Side-chain requirements of a minibinder for a TACK group RNA-binding protein

A site made of a β-strand edge and neighbouring helices poses a mixed chemical problem. The strand offers backbone groups that need well-aligned hydrogen-bond partners, while the side chains around it intersperse acidic and basic groups with nonpolar surface. Any polar group that a binder covers gives up water and needs compensation. The target here, an RNA-binding protein from the TACK group, presents such a site to an 81-residue minibinder.

The target sequence is: MPRGLRRELKRRMEGRADVNVGKQGLTQSVLDEISRRLDEQEVVKVRVLKSALAAEGLEDRKEFMERLAERLQVDAMEVRGYTAVLYRRRKRRIL

The starting binder sequence is: MTIFHMKVIDKNGEKNALPVPEKVVTEAIEAALEHGYKVKSSPDGTKEEEESFFKNYGKYSDEFKELVKAVEKIVEKAEKQ

A model of the two together, with the target as the first chain:
């Protein structure tokens, strides 16, 4: 468990989103961007626009967030409205 | 007051959920991660789910009960402030 995770999660929930998902939906390009940020910082805040739900053929933002979390293989997700804070533990270096 | 529905998945793939007050949901997520779970939480917890959780408490595994106890301590600490 990274030191300070609780503080980082709380700070991310109060700030601007790191990634906005819009009319493109959950394209591989969008997923790669989020995954890269997770690899860099372990914690990423995502905002989902209503157009993203439509792009995925969904009306339920909770279902959208579940799909996102599964595709990214996150370790934790905290959903609030149209945002989610995602946590994914980085791979440890093999010694 | 908003109650979060916190879903957890253990290393064997077994799924459980517990109700968590909004003010401590981040701390509860951290506790679940420390206990080896993957965690998803959302603000759609209901009073009915909370009541059902307590009624079924005796059926939960010892491992999951340890997480519940840790979350209960977090809630108690927050309420003293």
């Amino acid at each position: 468990m990274p030191r300070g995770l609780r503080r980082e999660l709380k700070r991310r929930m109060e700030g601007r989103a790191d990634v906005n998902v819009g009319k493109q939906g959950l394209t591989q390009s969008v997923l790669d961007e989020i995954s890269r940020r997770l690899d860099e910082q372990e914690v990423v805040k995502v905002r989902v626009l209503k157009s993203a739900l439509a792009a995925e053929g969904l009306e339920d933002r909770k279902e959208f967030m579940e799909r996102l979390a599964e595709r990214l293989q996150v370790d934790a997700m905290e959903v609030r409205g149209y945002t989610a804070v995602l946590y994914r533990r980085r791979k440890r270096r093999i010694l | 007051m908003t109650i979060f529905h916190m879903k957890v998945i253990d290393k064997n793939g077994e799924k459980n959920a517990l109700p968590v007050p909004e003010k401590v949901v981040t701390e509860a997520i951290e506790a679940a991660l420390e206990h080896g779970y993957k965690v998803k939480s959302s603000p759609d917890g209901t009073k009915e789910e909370e009541e059902s959780f307590f009624k079924n408490y005796g059926k939960y595994s010892d491992e999951f009960k340890e997480l519940v106890k840790a979350v209960e301590k977090i809630v108690e600490k927050a309420e003293k402030q």

All structures are predicted, and every binding outcome is inferred from them without measurement. In the starting model, the binder's third strand pairs with the target strand at D75, M77 and V79, and its first helix lies against target R6, L9, K10 and E78. Each step makes one replacement in the parent, meaning the best design so far, and is judged against it.

The first step is K40L, in the binder's third strand, and what it does to predicted binding is improve it. The lysine forms a salt bridge with target E66 and rests against target M77, whereas the leucine keeps only the methionine contact. An exposed ion pair often yields little once desolvation is paid for, so a nonpolar side chain of suitable shape plausibly serves better. K40L is carried forward.

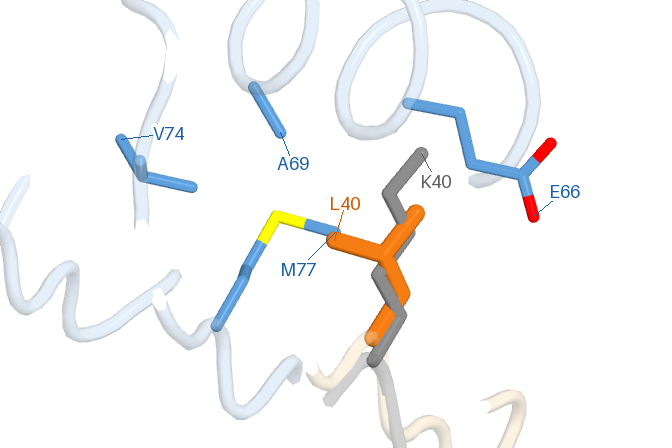
K40L is shown with the old side chain in gray, the new one in orange, and target E66, A69, V74 and M77 in blue. Here and below, any dashes link polar atoms that lie close in one sampled model; the text goes by what most predictions agree on, which may be fewer bonds.

As far as modelled binding goes, L33E, in the first helix, is severely detrimental. The leucine lies against target D75, A76 and Y87, but the variant cannot be placed on the target with confidence. A carboxylate would probably be poorly solvated on this patch and repelled by D75. The parent keeps L33.

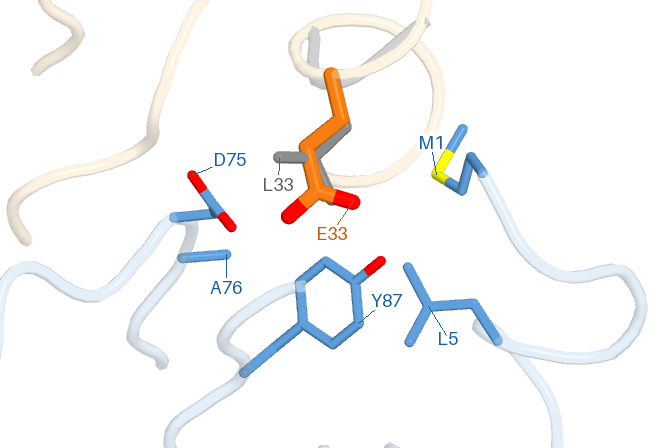
L33E is laid onto the parent's pose beside target M1, L5, D75, A76 and Y87.

The third strand is next modified through P43Q, and the computed affinity rises. Proline only touches target V79. Glutamine makes a backbone-to-backbone hydrogen bond with that residue, lies against target R80 and hydrogen-bonds to the backbone of target G81. Elsewhere, binder D44 gains a salt bridge with target R61, and binder T26 loses a hydrogen bond to target E78. Proline lacks an amide hydrogen and restricts the backbone, so the gain may reflect better strand pairing as well as the polar side chain. P43Q joins the parent.

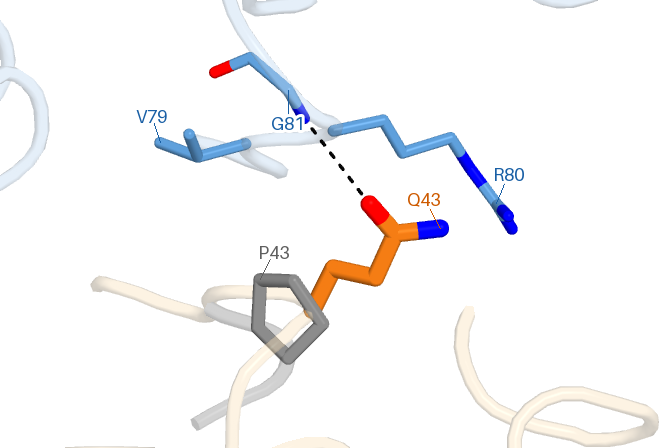
P43Q is shown with target V79, R80 and G81.

In models of the complex, the V39L variant binds far less favorably than the parent. The valine, in the third strand, pairs its backbone with target D75 and M77 and fits against target A76. With leucine, no reliable arrangement emerges. A β-branched residue favors an extended backbone, and the longer leucine may both weaken that preference and crowd the pairing. V39 stays.

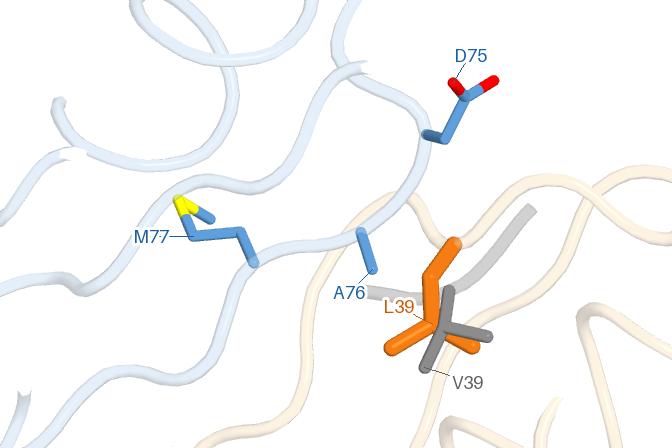
V39L is shown with target D75, A76 and M77.

The predicted effect of K38W, one position earlier in the strand, is to reduce binding sharply. The lysine only grazes target Q73, V74 and D75, yet the tryptophan variant has no dependable bound structure. Losing such light contacts hardly explains the result, although the indole may be too bulky to fit beside the paired strands. The replacement is dropped.

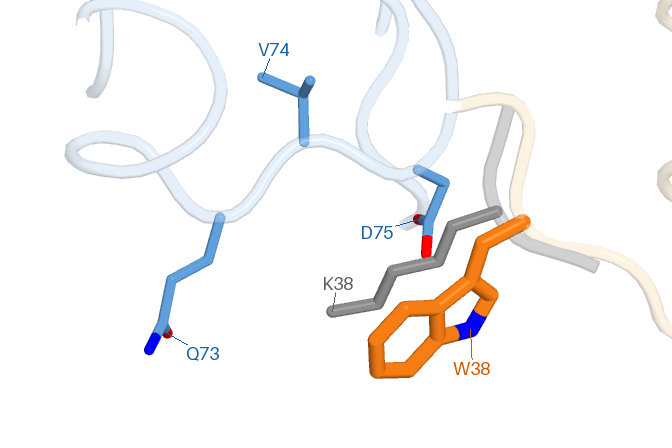
K38W is shown with target Q73, V74 and D75.

For computed binding, A31V in the first helix is neutral. Neither residue makes a persistent contact with the target. Nearby, binder T26 regains its hydrogen bond to target E78, binder E27 moves its salt bridge from target K10 to R6, and binder E30 loses its own bridge to R6. These exchanges appear to balance, and the parent is unchanged.

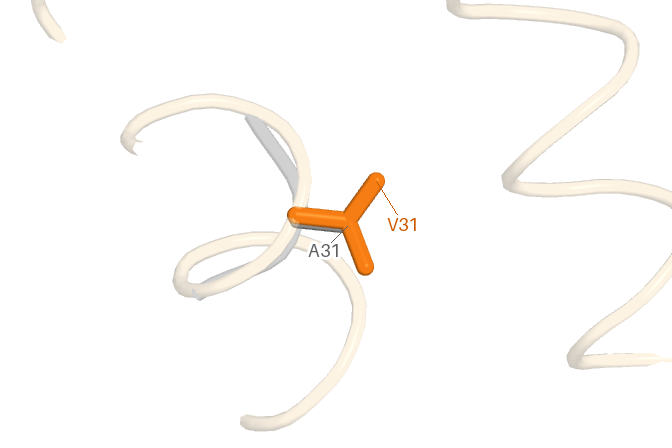
A31V is shown with no target residue close enough to be drawn.

With S41F in the third strand, the expected affinity falls steeply. Phenylalanine preserves the serine's backbone hydrogen bonds to target M77 and V79 and adds contact with target E78. However, binder I29 loses its contact with E78, and binder E27 its salt bridge with target K10. The ring seems to find room at the expense of the binder's helix, suggesting that this position has little space to spare. Serine is retained.

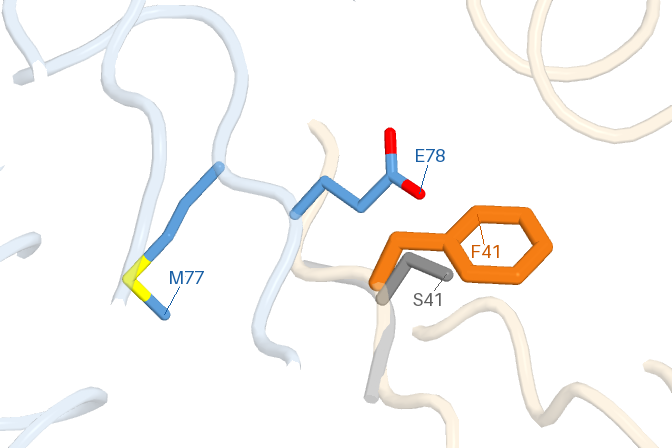
S41F is shown with target M77 and E78.

The D44E variant, altered further along the same strand, is modelled to bind about as favorably as the parent. Aspartate forms salt bridges with target R61 and K62, whereas glutamate has a backbone hydrogen bond to K62. Binder S41 exchanges its backbone bonds to target M77 and V79 for a hydrogen bond and packing with target E66. Binder L40 also leaves M77, and binder T26 bonds to target E78. The strand can apparently settle in more than one way at similar cost. D44E is not kept.

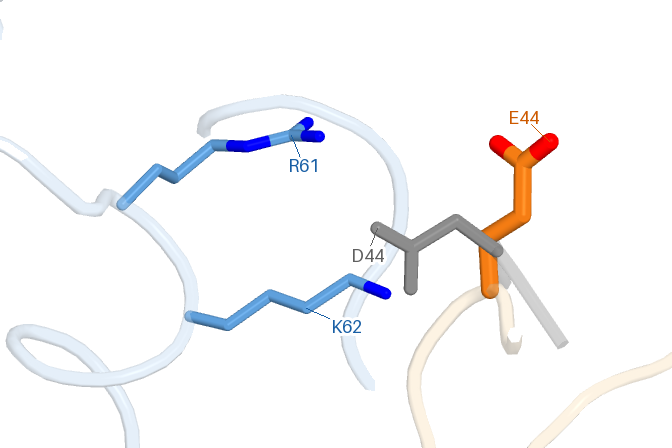
D44E is shown with target R61 and K62.

What S42A, also in the third strand, does to predicted binding is improve it greatly. The serine rests against target K62, but the alanine takes over from binder S41 the backbone hydrogen bonds to target M77 and V79. Binder L40 moves from M77 to target E66 and E70, and binder T26 gains the hydrogen bond to target E78.

The local pairing has thus shifted by one residue. A small nonpolar methyl group may sit against the target strand more easily than a hydroxyl that needs a partner, stabilizing this alignment. S42A is carried forward, and in the new parent binder S41 faces target E66 while binder Q43 reaches target K62.

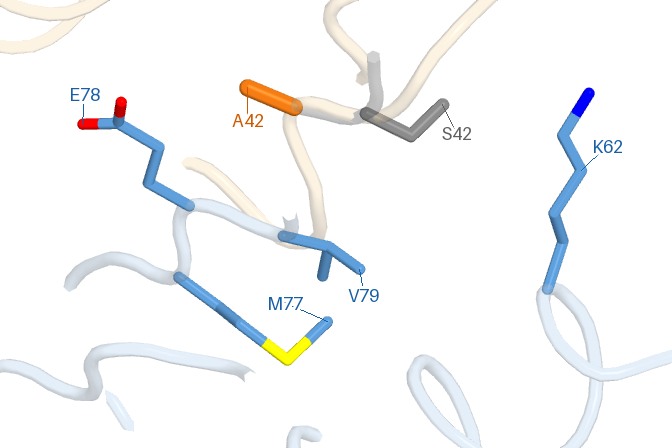
S42A is shown with target K62, M77, E78 and V79.

As far as modelled binding goes, K38Q is neutral. Glutamine maintains the lysine's contact with target D75 and adds a hydrogen bond to the backbone of target V74, without evident benefit. Taken with the tryptophan result in an earlier parent, this suggests that a slender, flexible side chain matters more here than a positive charge. K38 remains.

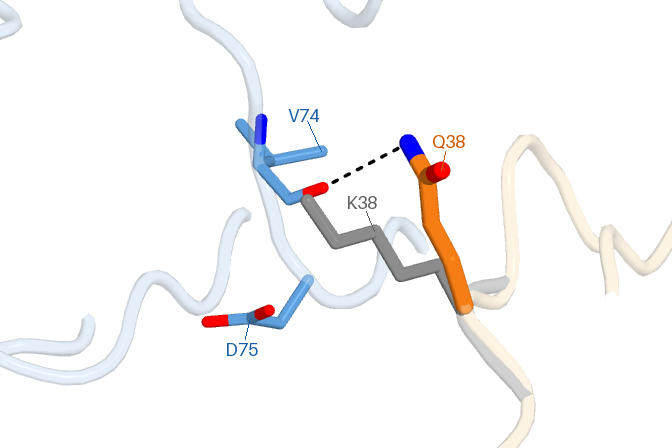
K38Q is shown with target V74 and D75.

The binder is then modified through Q43I, and its computed affinity falls. Isoleucine still touches target K62 and V79 but cannot reproduce the glutamine's hydrogen bond to the K62 backbone. Binder L40 also loses target E66 and E70, while binder K38 gains a salt bridge with target D75. The side-chain amide probably helps hold the strand against the target helix, and Q43 is kept.

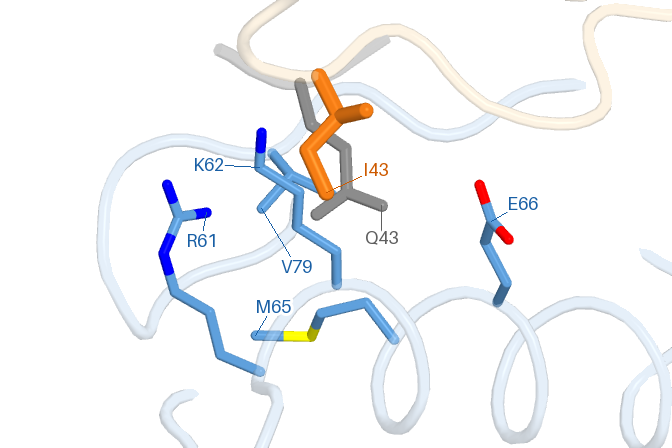
Q43I is shown with target R61, K62, M65, E66 and V79.

In the modelled complex, the Q43F variant binds much less favorably than the parent. The ring extends the contact from target K62 and V79 to M65 and E66, but the hydrogen bond to K62 is again absent, and binder L40 again parts from target E66 and E70. Broader nonpolar contact does not seem to replace the polar link, and the added bulk may explain the heavier penalty than with isoleucine. The parent stands.

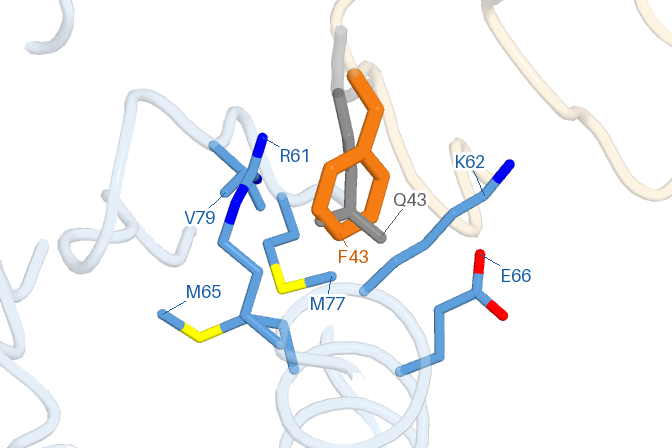
Q43F is shown with target R61, K62, M65, E66, M77 and V79.

K15T, in the binder's second strand, does essentially nothing to predicted binding. The lysine's salt bridge with target E70 disappears, and threonine makes no lasting contact in its place. This ion pair is presumably worth little more than the hydration of its separate charges. The replacement is not adopted.

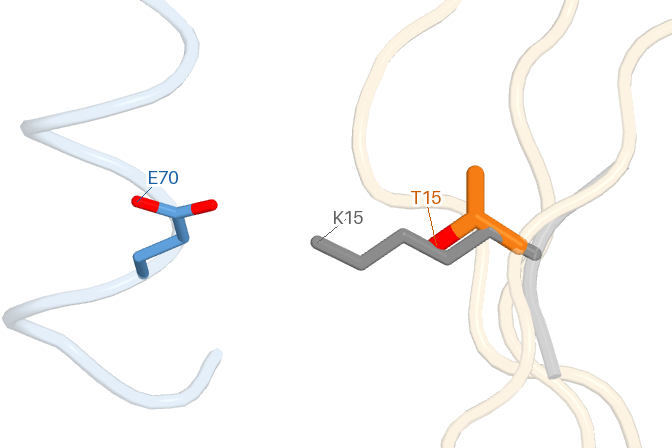
K15T is shown with target E70.

For expected binding, L40I in the third strand is detrimental. Leucine lies along target E66 and E70, whereas isoleucine only brushes target A69 and M77. A new salt bridge between binder K38 and target D75 does not make up the difference. Since the two isomers are similarly hydrophobic, shape is the likely cause, with leucine's more distant branch reaching the target helix better. L40 stays.

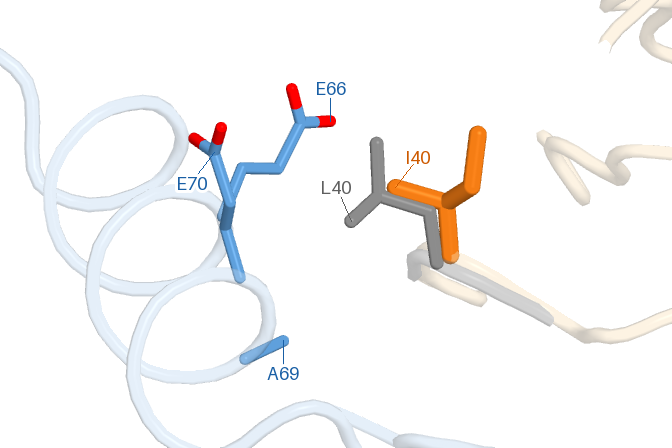
L40I is shown with target E66, A69 and E70.

When the strand is modified through S41M, the predicted affinity drops markedly. Serine hydrogen-bonds to target E66 in this parent. Methionine gives up that bond and spreads over target M65, E66, M77 and V79, while binder K7 loses its packing against E66 and binder L40 against E66 and E70. As with phenylalanine here, a large side chain appears to gain its contacts by displacing those of its neighbours. S41 is retained.

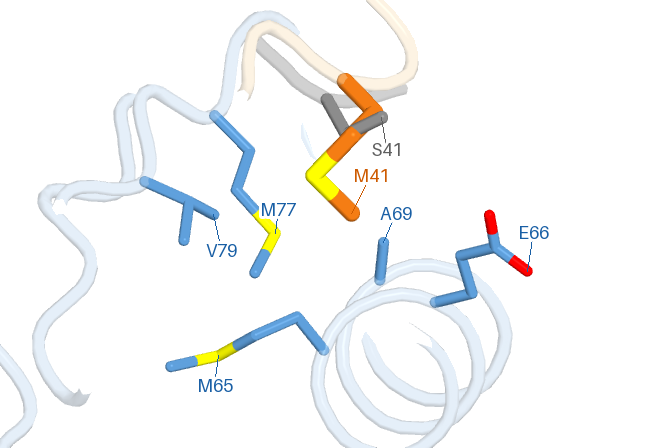
S41M is shown with target M65, E66, A69, M77 and V79.

In the computed complex, the I9V variant binds about as well as the parent. Neither side chain at this first-strand position is in sustained contact with the target, so the loss of one carbon plausibly goes unnoticed at the interface. The parent keeps I9.

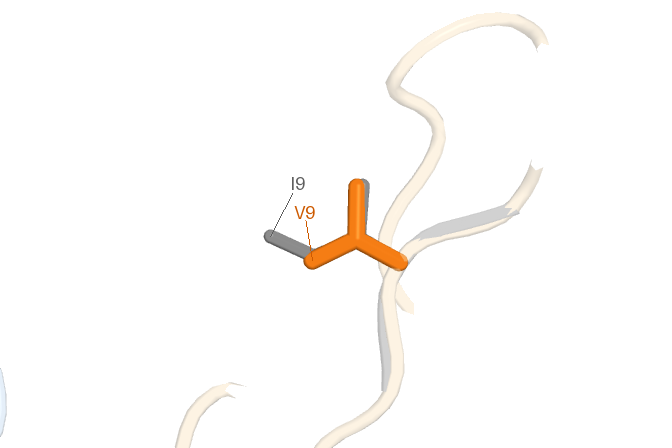
I9V is shown with no target residue near enough to be drawn.

The best design of the series is K40L/S42A/P43Q, which is predicted to bind far better than the start and has a confidently modelled interface.

Its sequence is: MTIFHMKVIDKNGEKNALPVPEKVVTEAIEAALEHGYKVLSAQDGTKEEEESFFKNYGKYSDEFKELVKAVEKIVEKAEKQ

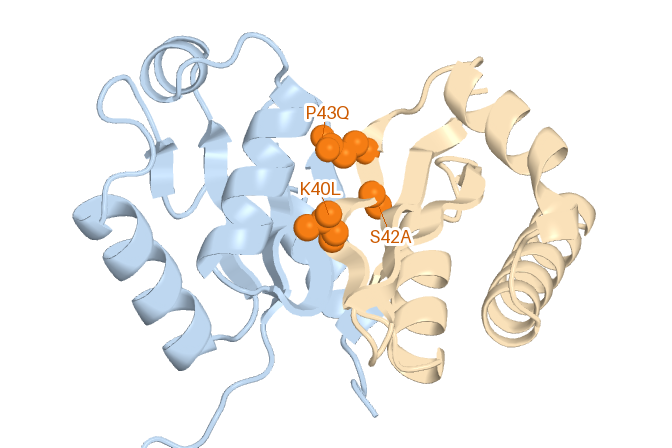
The whole final complex is shown with the target in pale blue, the binder in pale orange, and the side chains of K40L/S42A/P43Q as orange spheres.

The predictions favor a binder whose third strand pairs with target D75, M77 and V79 through a compact, β-branched V39 and a small, nonpolar A42. Around that pairing, they favor leucine at binder position 40, a small polar serine at 41 and a hydrogen-bonding glutamine at 43, all contacting the target helix that spans K62 to E70. A nonpolar L33 on the binder covers the patch at target A76 and Y87. Binder F4 and E22 meet target R80, and binder T26, E27, I29 and E30 engage target R6, K10 and E78 between them, although no replacement tests these positions.

The models tolerate the replacements tried at binder positions 9, 15, 31 and 44, and glutamine at 38. They disfavor a negative charge at 33, tryptophan at 38, leucine at 39, lysine or isoleucine at 40, large side chains at 41, and proline or hydrophobic residues at 43. On this target, predicted binding benefits more from side chains that let the paired strands fit closely than from added bulk.